Target, a phage head closure protein from an unclassified Sphingobacterium: MALNVGAGRRRERISIYKNEVVRDLGGGTTTKETLYWDTWAWVKEIKGTRVAETFQDSLKKVYSVLIRYRDDKELNNAMQVEIRGKKTTIENIDNVELQGKYIEIIVKVQ

Starting binder, a 76-residue helical minibinder: HLSDEDYGSLYQFIIGNAIDEKARMKRQGVSEEIVERTYAENLADAEKILEKFSSKVKNPEVIEYMRRLLEQAKQV

The site centres on target strands bearing W40, A41, W42, L66 and Y102. Around them lie the basic residues R10, R11, K44, R68 and K101, and a loop containing E97, L98 and Q99. The binder lays helix 1 across the strands, while helix 2 meets the loop.

All structures and binding effects here are computed from models, not measured. Each candidate is made from and compared with the template, meaning the best design up to that point.

## Candidate 1: F13N

In silico, F13N should lower affinity sharply. Binder F13, on helix 1, rests against target R11, W40, A41, W42 and Y102. With asparagine there, the model finds no reliable binding arrangement. A small polar amide is probably a poor replacement for a phenyl ring on this largely aromatic surface.

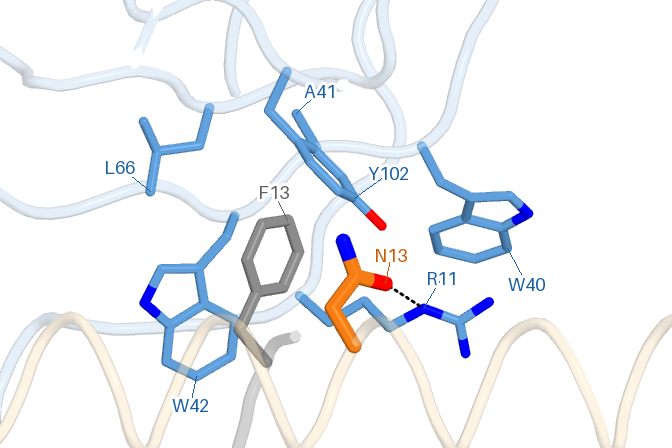
F13N beside target R11, W40, A41, W42, L66 and Y102, with the old side chain gray, the new one orange and the target's residues blue. Here and below, any dashes link polar atoms that lie close in one sampled model; a bond that most other predictions lack is treated as absent in the text.

## Candidate 2: S9D

The S9D form is predicted to grip the target less tightly. Binder S9, a turn before F13, hydrogen-bonds to target W42. Aspartate still touches the tryptophan but loses that bond, suggesting that a carboxylate fits this spot less well than a small hydroxyl, despite the basic residues nearby.

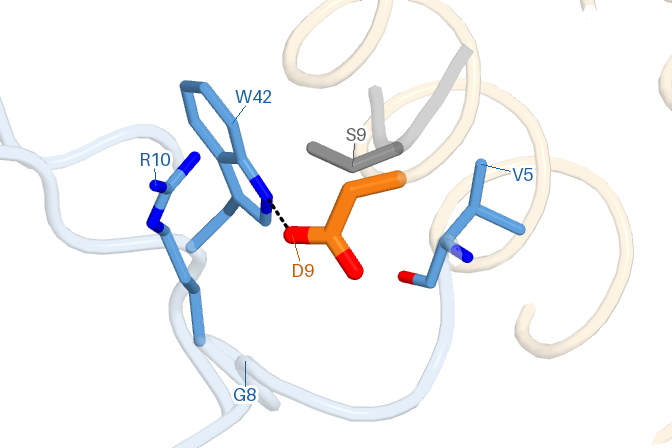
S9D with target V5, G8, R10 and W42.

## Candidate 3: K74R

Carrying K74R, the modelled complex appears about as stable as the template's. The position is on binder helix 3, and neither lysine nor arginine makes lasting contact with the target. A swap that preserves charge away from the interface would be expected to matter little. The template keeps K74.

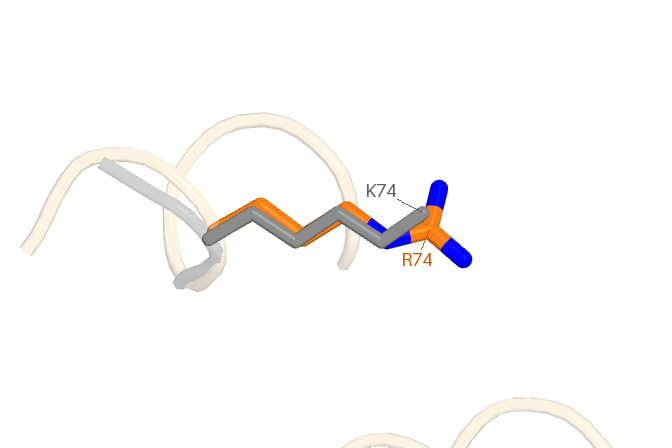
K74R, with no target residue close enough to be drawn.

## Candidate 4: F13E + I49Y

F13E + I49Y should weaken binding greatly in silico, and no trustworthy pose emerges. Glutamate puts a charge where the binder's phenyl ring meets the target's aromatics. On helix 2, tyrosine replaces an isoleucine that lies against target L98 and Q99. Losing F13 could be enough, given F13N, so the effect of I49Y remains unknown.

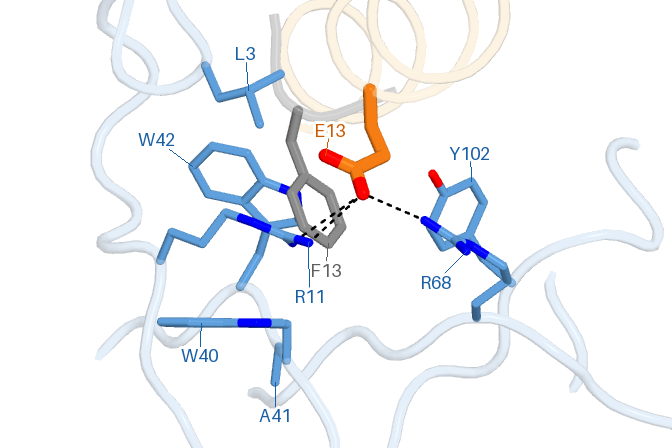
F13E with target L3, R11, W40, A41, W42, R68 and Y102.

## Candidate 5: L2I + D45E

The L2I + D45E binder is expected to hold the target less firmly. Binder L2, in the N-terminal loop, leans on target W42 and K44, whereas isoleucine makes no steady contact. On helix 2, E45 keeps the aspartate's salt bridge to target K101 and its contact with Q99, but binder K48 comes away from Q99. Either lost contact could contribute, and the substitutions are not tested apart.

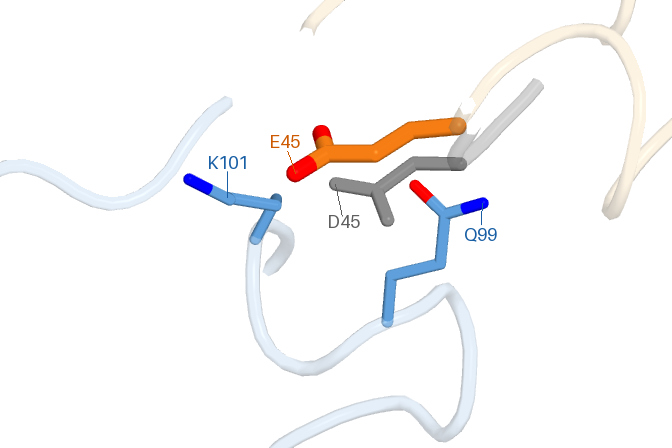
D45E with target Q99 and K101.

## Candidate 6: I14K + D20E

With I14K + D20E, the computed complex looks far less stable and has no dependable pose. In the template's helix 1, I14 sits against target Y102 and D20 forms a salt bridge with target R11. Lysine brings a positive charge to a hydrophobic contact on an already basic face, while glutamate only lengthens an acid. I14K is the likelier cause, though the pair cannot show it.

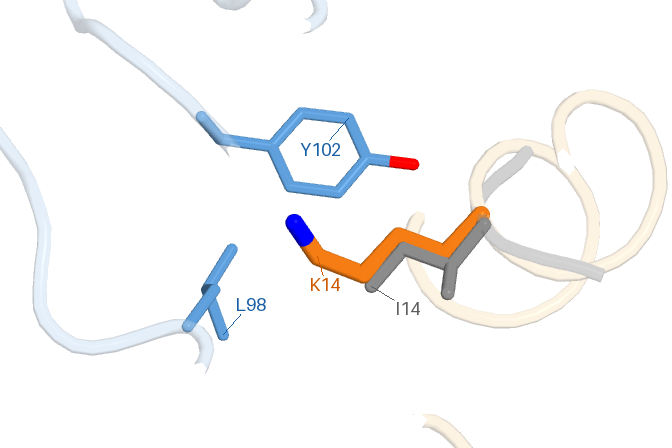
I14K near target L98 and Y102, with the variant laid onto the template's pose.

## Candidate 7: D6N

Modelling indicates that D6N should lower affinity. Binder D6, near the start of helix 1, forms salt bridges with target R10 and K44 and touches W42. Asparagine keeps the W42 contact but loses the bridges, and binder L2 slips off W42. Since the two side chains are nearly the same shape, the negative charge is probably what counts.

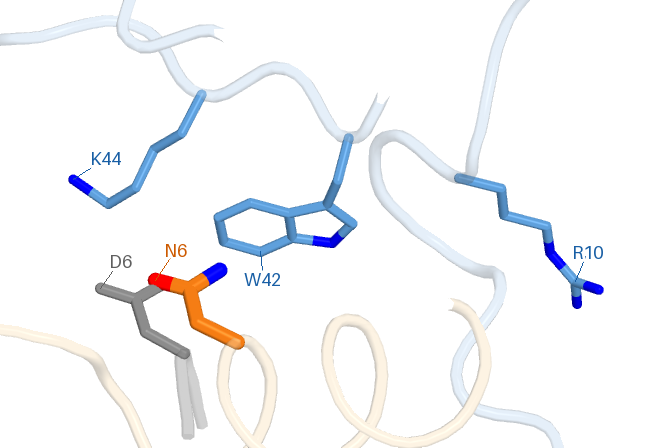
D6N with target R10, W42 and K44.

## Candidate 8: L10F + F13W

The L10F + F13W form is predicted to grip much less tightly. Binder L10 lies on target W42 and L66, and phenylalanine extends that reach to L98 and Y102. W13 gains target I67 but gives up W40.

The pose also shifts. Binder L2 leaves target K44, and the hydrogen bonds from binder N17 to target Y102 and binder N42 to target R68 disappear. Together, the larger rings seem to displace the helix, costing more than their new contacts return.

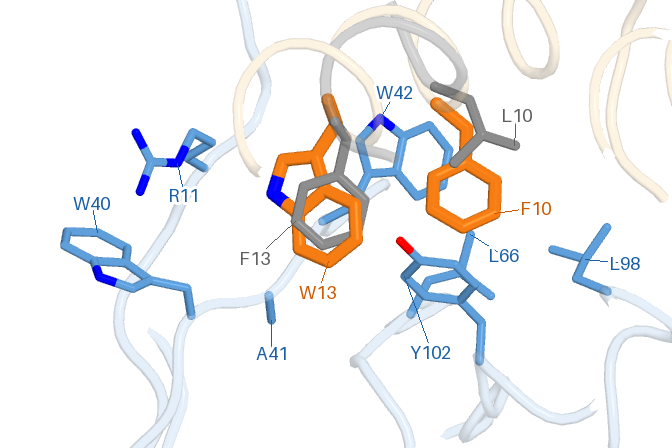
F13W and L10F with target R11, W40, A41, W42, L66, L98 and Y102.

## Candidate 9: D6Y

Carrying D6Y, the complex appears much less stable in the model, which cannot place the binder with confidence. Tyrosine, like asparagine, lacks the charge that pairs with target R10 and K44. Its bulk beside target W42 may explain why the penalty is steeper than for D6N.

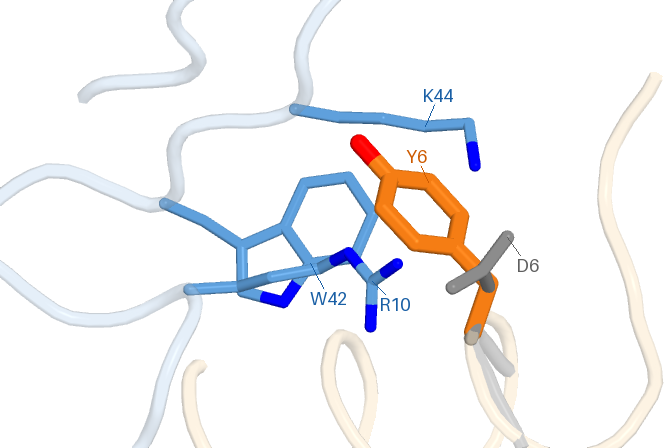
D6Y near target R10, W42 and K44, with the variant laid onto the template's pose.

## Candidate 10: E21W

In silico, E21W should reduce affinity. Binder E21, farther along helix 1, forms a salt bridge with target R68. Tryptophan could in principle stack on an arginine, but here it finds no steady partner. Binder N42 also loses its hydrogen bond to R68, and binder L2 its contact with target W42. The acid may help hold R68 where helix 2 can reach it.

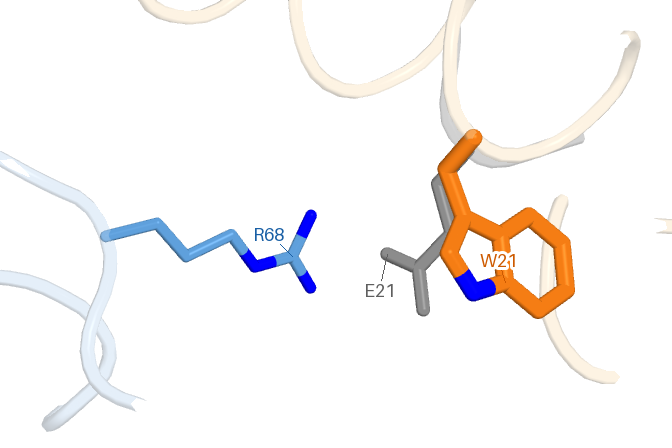
E21W with target R68.

## Candidate 11: F13L + I14P

The F13L + I14P binder is computed to hold on far more weakly. L13 retains much of the ring's neighbourhood but trades target W42 for L66, and P14 only grazes target Y102, where isoleucine was well seated. Proline also lacks the backbone NH needed within a helix and may distort it.

Binder S9 gains contact with target R10, and D20 a hydrogen bond to target W40, while binder L2 and D45 lose their contacts with target K44 and Q99, respectively. The blame cannot be divided between the substitutions.

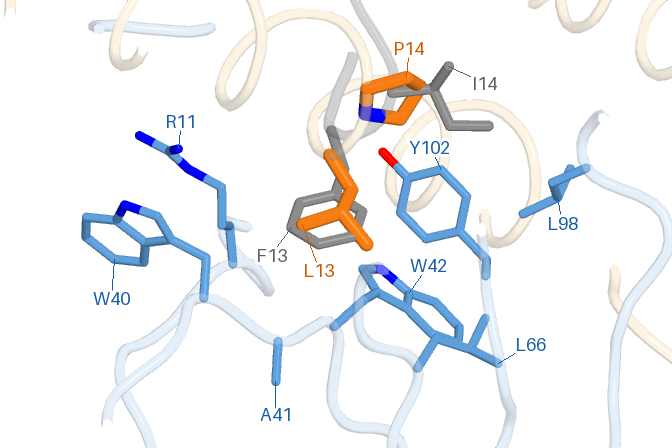
F13L and I14P with target R11, W40, A41, W42, L66, L98 and Y102.

## Candidate 12: F13M + G16F

With F13M + G16F, the predicted complex is far less stable, and its pose is uncertain. Methionine is hydrophobic but lacks the flat, rigid face that binder F13 offers the target's aromatics. Binder G16, a turn along the helix, has no steady target contact, and a ring added there evidently does not rescue the pair. Whether it does harm of its own is unresolved.

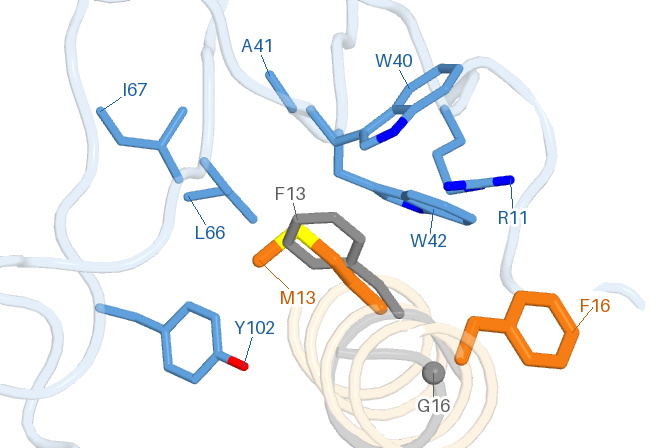
F13M and G16F with target R11, W40, A41, W42, L66, I67 and Y102.

## Candidate 13: D6T + I14F

Computation suggests that D6T + I14F should cut affinity severely, leaving no credible pose. Threonine removes the binder's charge facing target R10 and K44, a loss already costly in D6N. Phenylalanine at binder position 14 may also crowd target Y102, but that substitution is never seen alone.

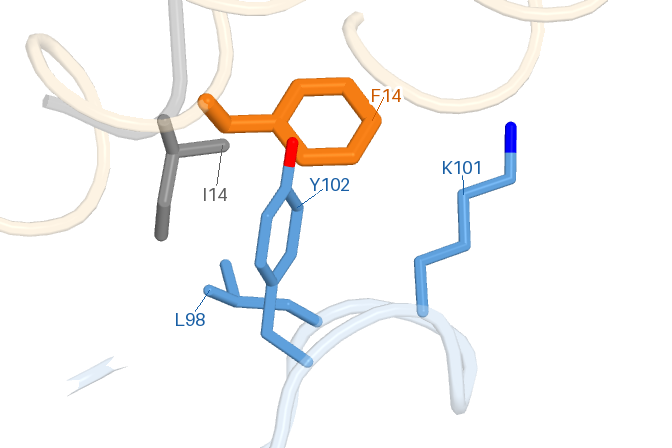
I14F with target L98, K101 and Y102.

## Candidate 14: F13T + I19W

The F13T + I19W form is expected to grip far less tightly, and the model settles on no convincing arrangement. Threonine is small and polar, so it probably leaves the patch around target W40 and W42 poorly covered. Binder I19, also on helix 1, makes no regular target contact in the template, and the pair says little about tryptophan there.

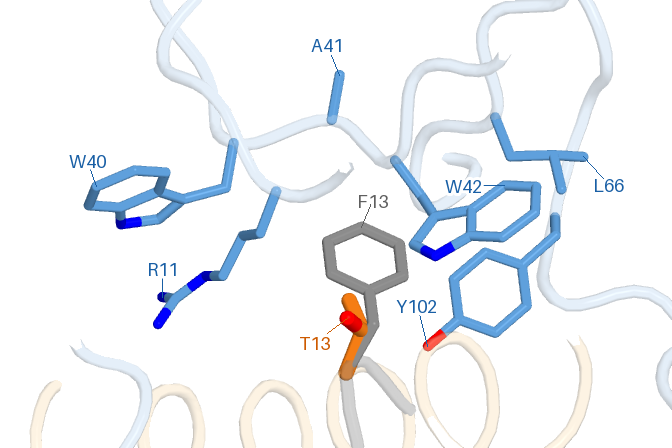
F13T near target R11, W40, A41, W42, L66 and Y102, with the variant laid onto the template's pose.

## Candidate 15: F13V

Carrying F13V, the complex appears far less stable in silico, with no reliable pose. Valine is nonpolar, yet alone it fares as badly as asparagine. Hydrophobicity therefore seems insufficient at binder position 13. The span from target R11 to Y102 probably calls for the size and shape of a phenyl ring.

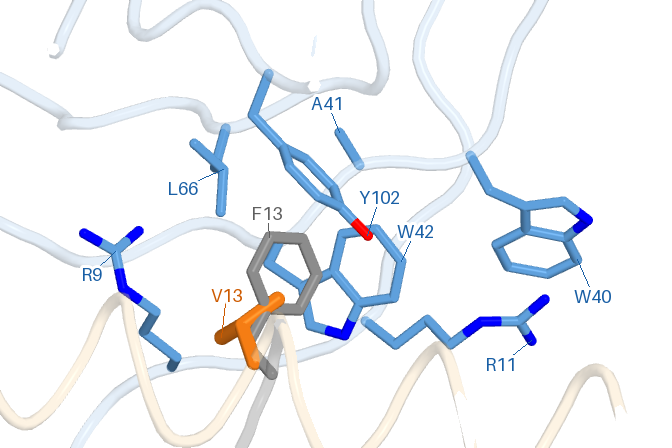
F13V with target R9, R11, W40, A41, W42, L66 and Y102.

## Candidate 16: S9V

In silico, S9V should lower affinity greatly, and the binder's placement becomes uncertain. Valine cannot make serine's hydrogen bond to target W42. Aspartate also loses that bond at a smaller cost, so valine's branching may be an added problem, either crowding the target or suiting the helix poorly.

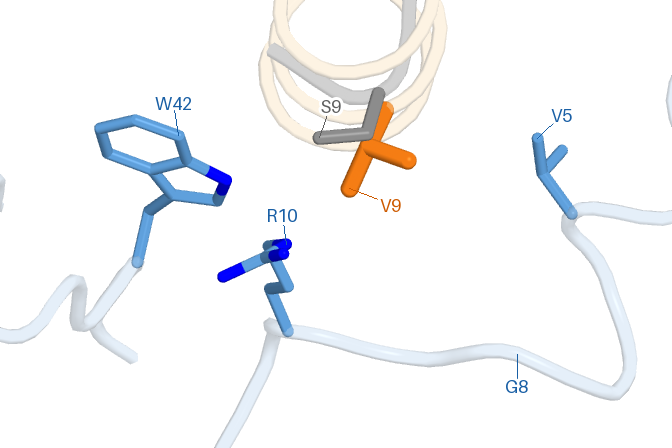
S9V with target V5, G8, R10 and W42.

## Candidate 17: G16E + K52M

The G16E + K52M form is predicted to grip the target more tightly. Where binder G16 had no steady contact, glutamate lies along target R11 and forms a salt bridge with it. Replacing glycine may also firm up helix 1. On helix 2, K52 loses its hydrogen bond to the backbone of target E97, and methionine merely brushes E97 and L98.

The new salt bridge is the more plausible source of the gain, but neither substitution is isolated. Both enter the template.

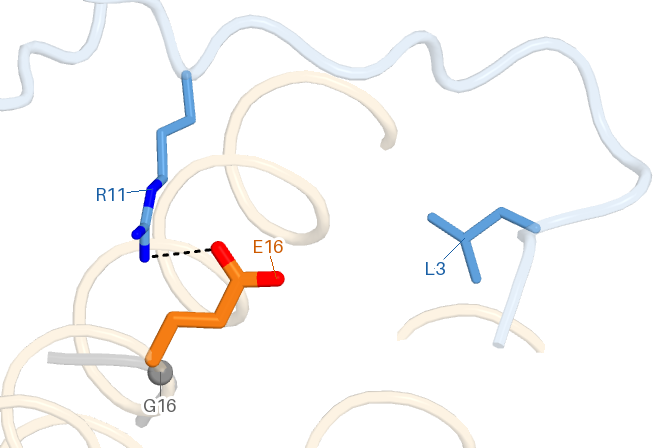
G16E with target L3 and R11.

## Candidate 18: N17T

With N17T added, the modelled complex appears more stable than that of the G16E + K52M template. Binder N17 hydrogen-bonds to target Y102, while threonine gives up that bond and rests against target R68. Binder S9 also gains contact with target R9. The compact side chain may let helix 1 seat better, although the contacts do not fully explain the gain. N17T is kept.

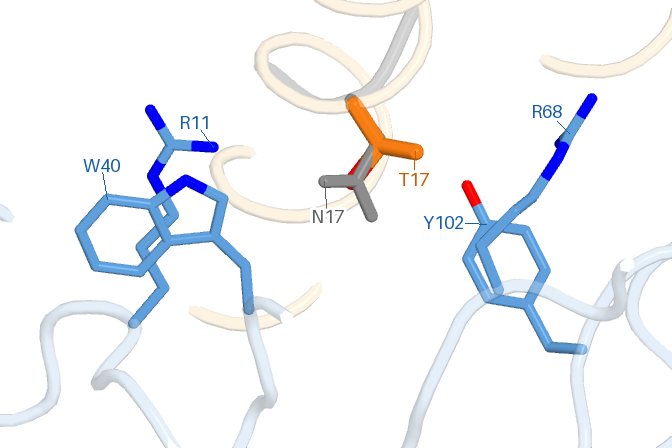
N17T with target R11, W40, R68 and Y102.

## The resulting design and what the target favors

The best design overall carries G16E + N17T + K52M and is predicted to bind far better than the starting binder, with a confidently modelled interface.

Its sequence: HLSDEDYGSLYQFIIETAIDEKARMKRQGVSEEIVERTYAENLADAEKILEMFSSKVKNPEVIEYMRRLLEQAKQV

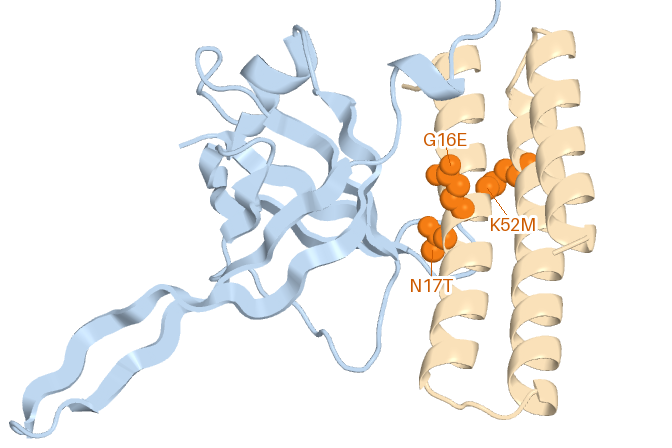
The whole final complex, with the target pale blue, the binder pale orange and the side chains that differ from the start as orange spheres.

The predictions favor a closely fitted hydrophobic centre on helix 1. Binder F13 covers target R11, W40, A41, W42, L66 and Y102, and every candidate replacing it fares far worse, though only F13N and F13V test it alone. Binder L10 and I14 flank the ring with aliphatic side chains. Beside them, the models prefer serine at position 9, hydrogen-bonded to target W42, and threonine at 17, against target R68.

Around that centre, they favor acids facing the target's basic residues. In the final model, binder D6 pairs with target R9 and K44, E16 and D20 with R11, E21 with R68, and D45 with K101. Single substitutions support the charges at 6 and 21 most directly. Placement matters, since an acid at position 9 lowers predicted affinity.

At the edges, binder L2 rests on target W42 and K44, and N42 hydrogen-bonds to target R68. Binder K48, I49 and F53 cover the target's L98 and Q99 loop, while Q12 and Y65 meet its N-terminal segment. Most of these positions are untested, as is binder R24, which sits near the like charge of target R70.

The predictions argue against replacing F13, removing the acids at 6 and 21, or giving up the serine at 9. On the weaker evidence of paired substitutions, they also disfavor enlarging the central hydrophobic residues or putting lysine or proline at position 14.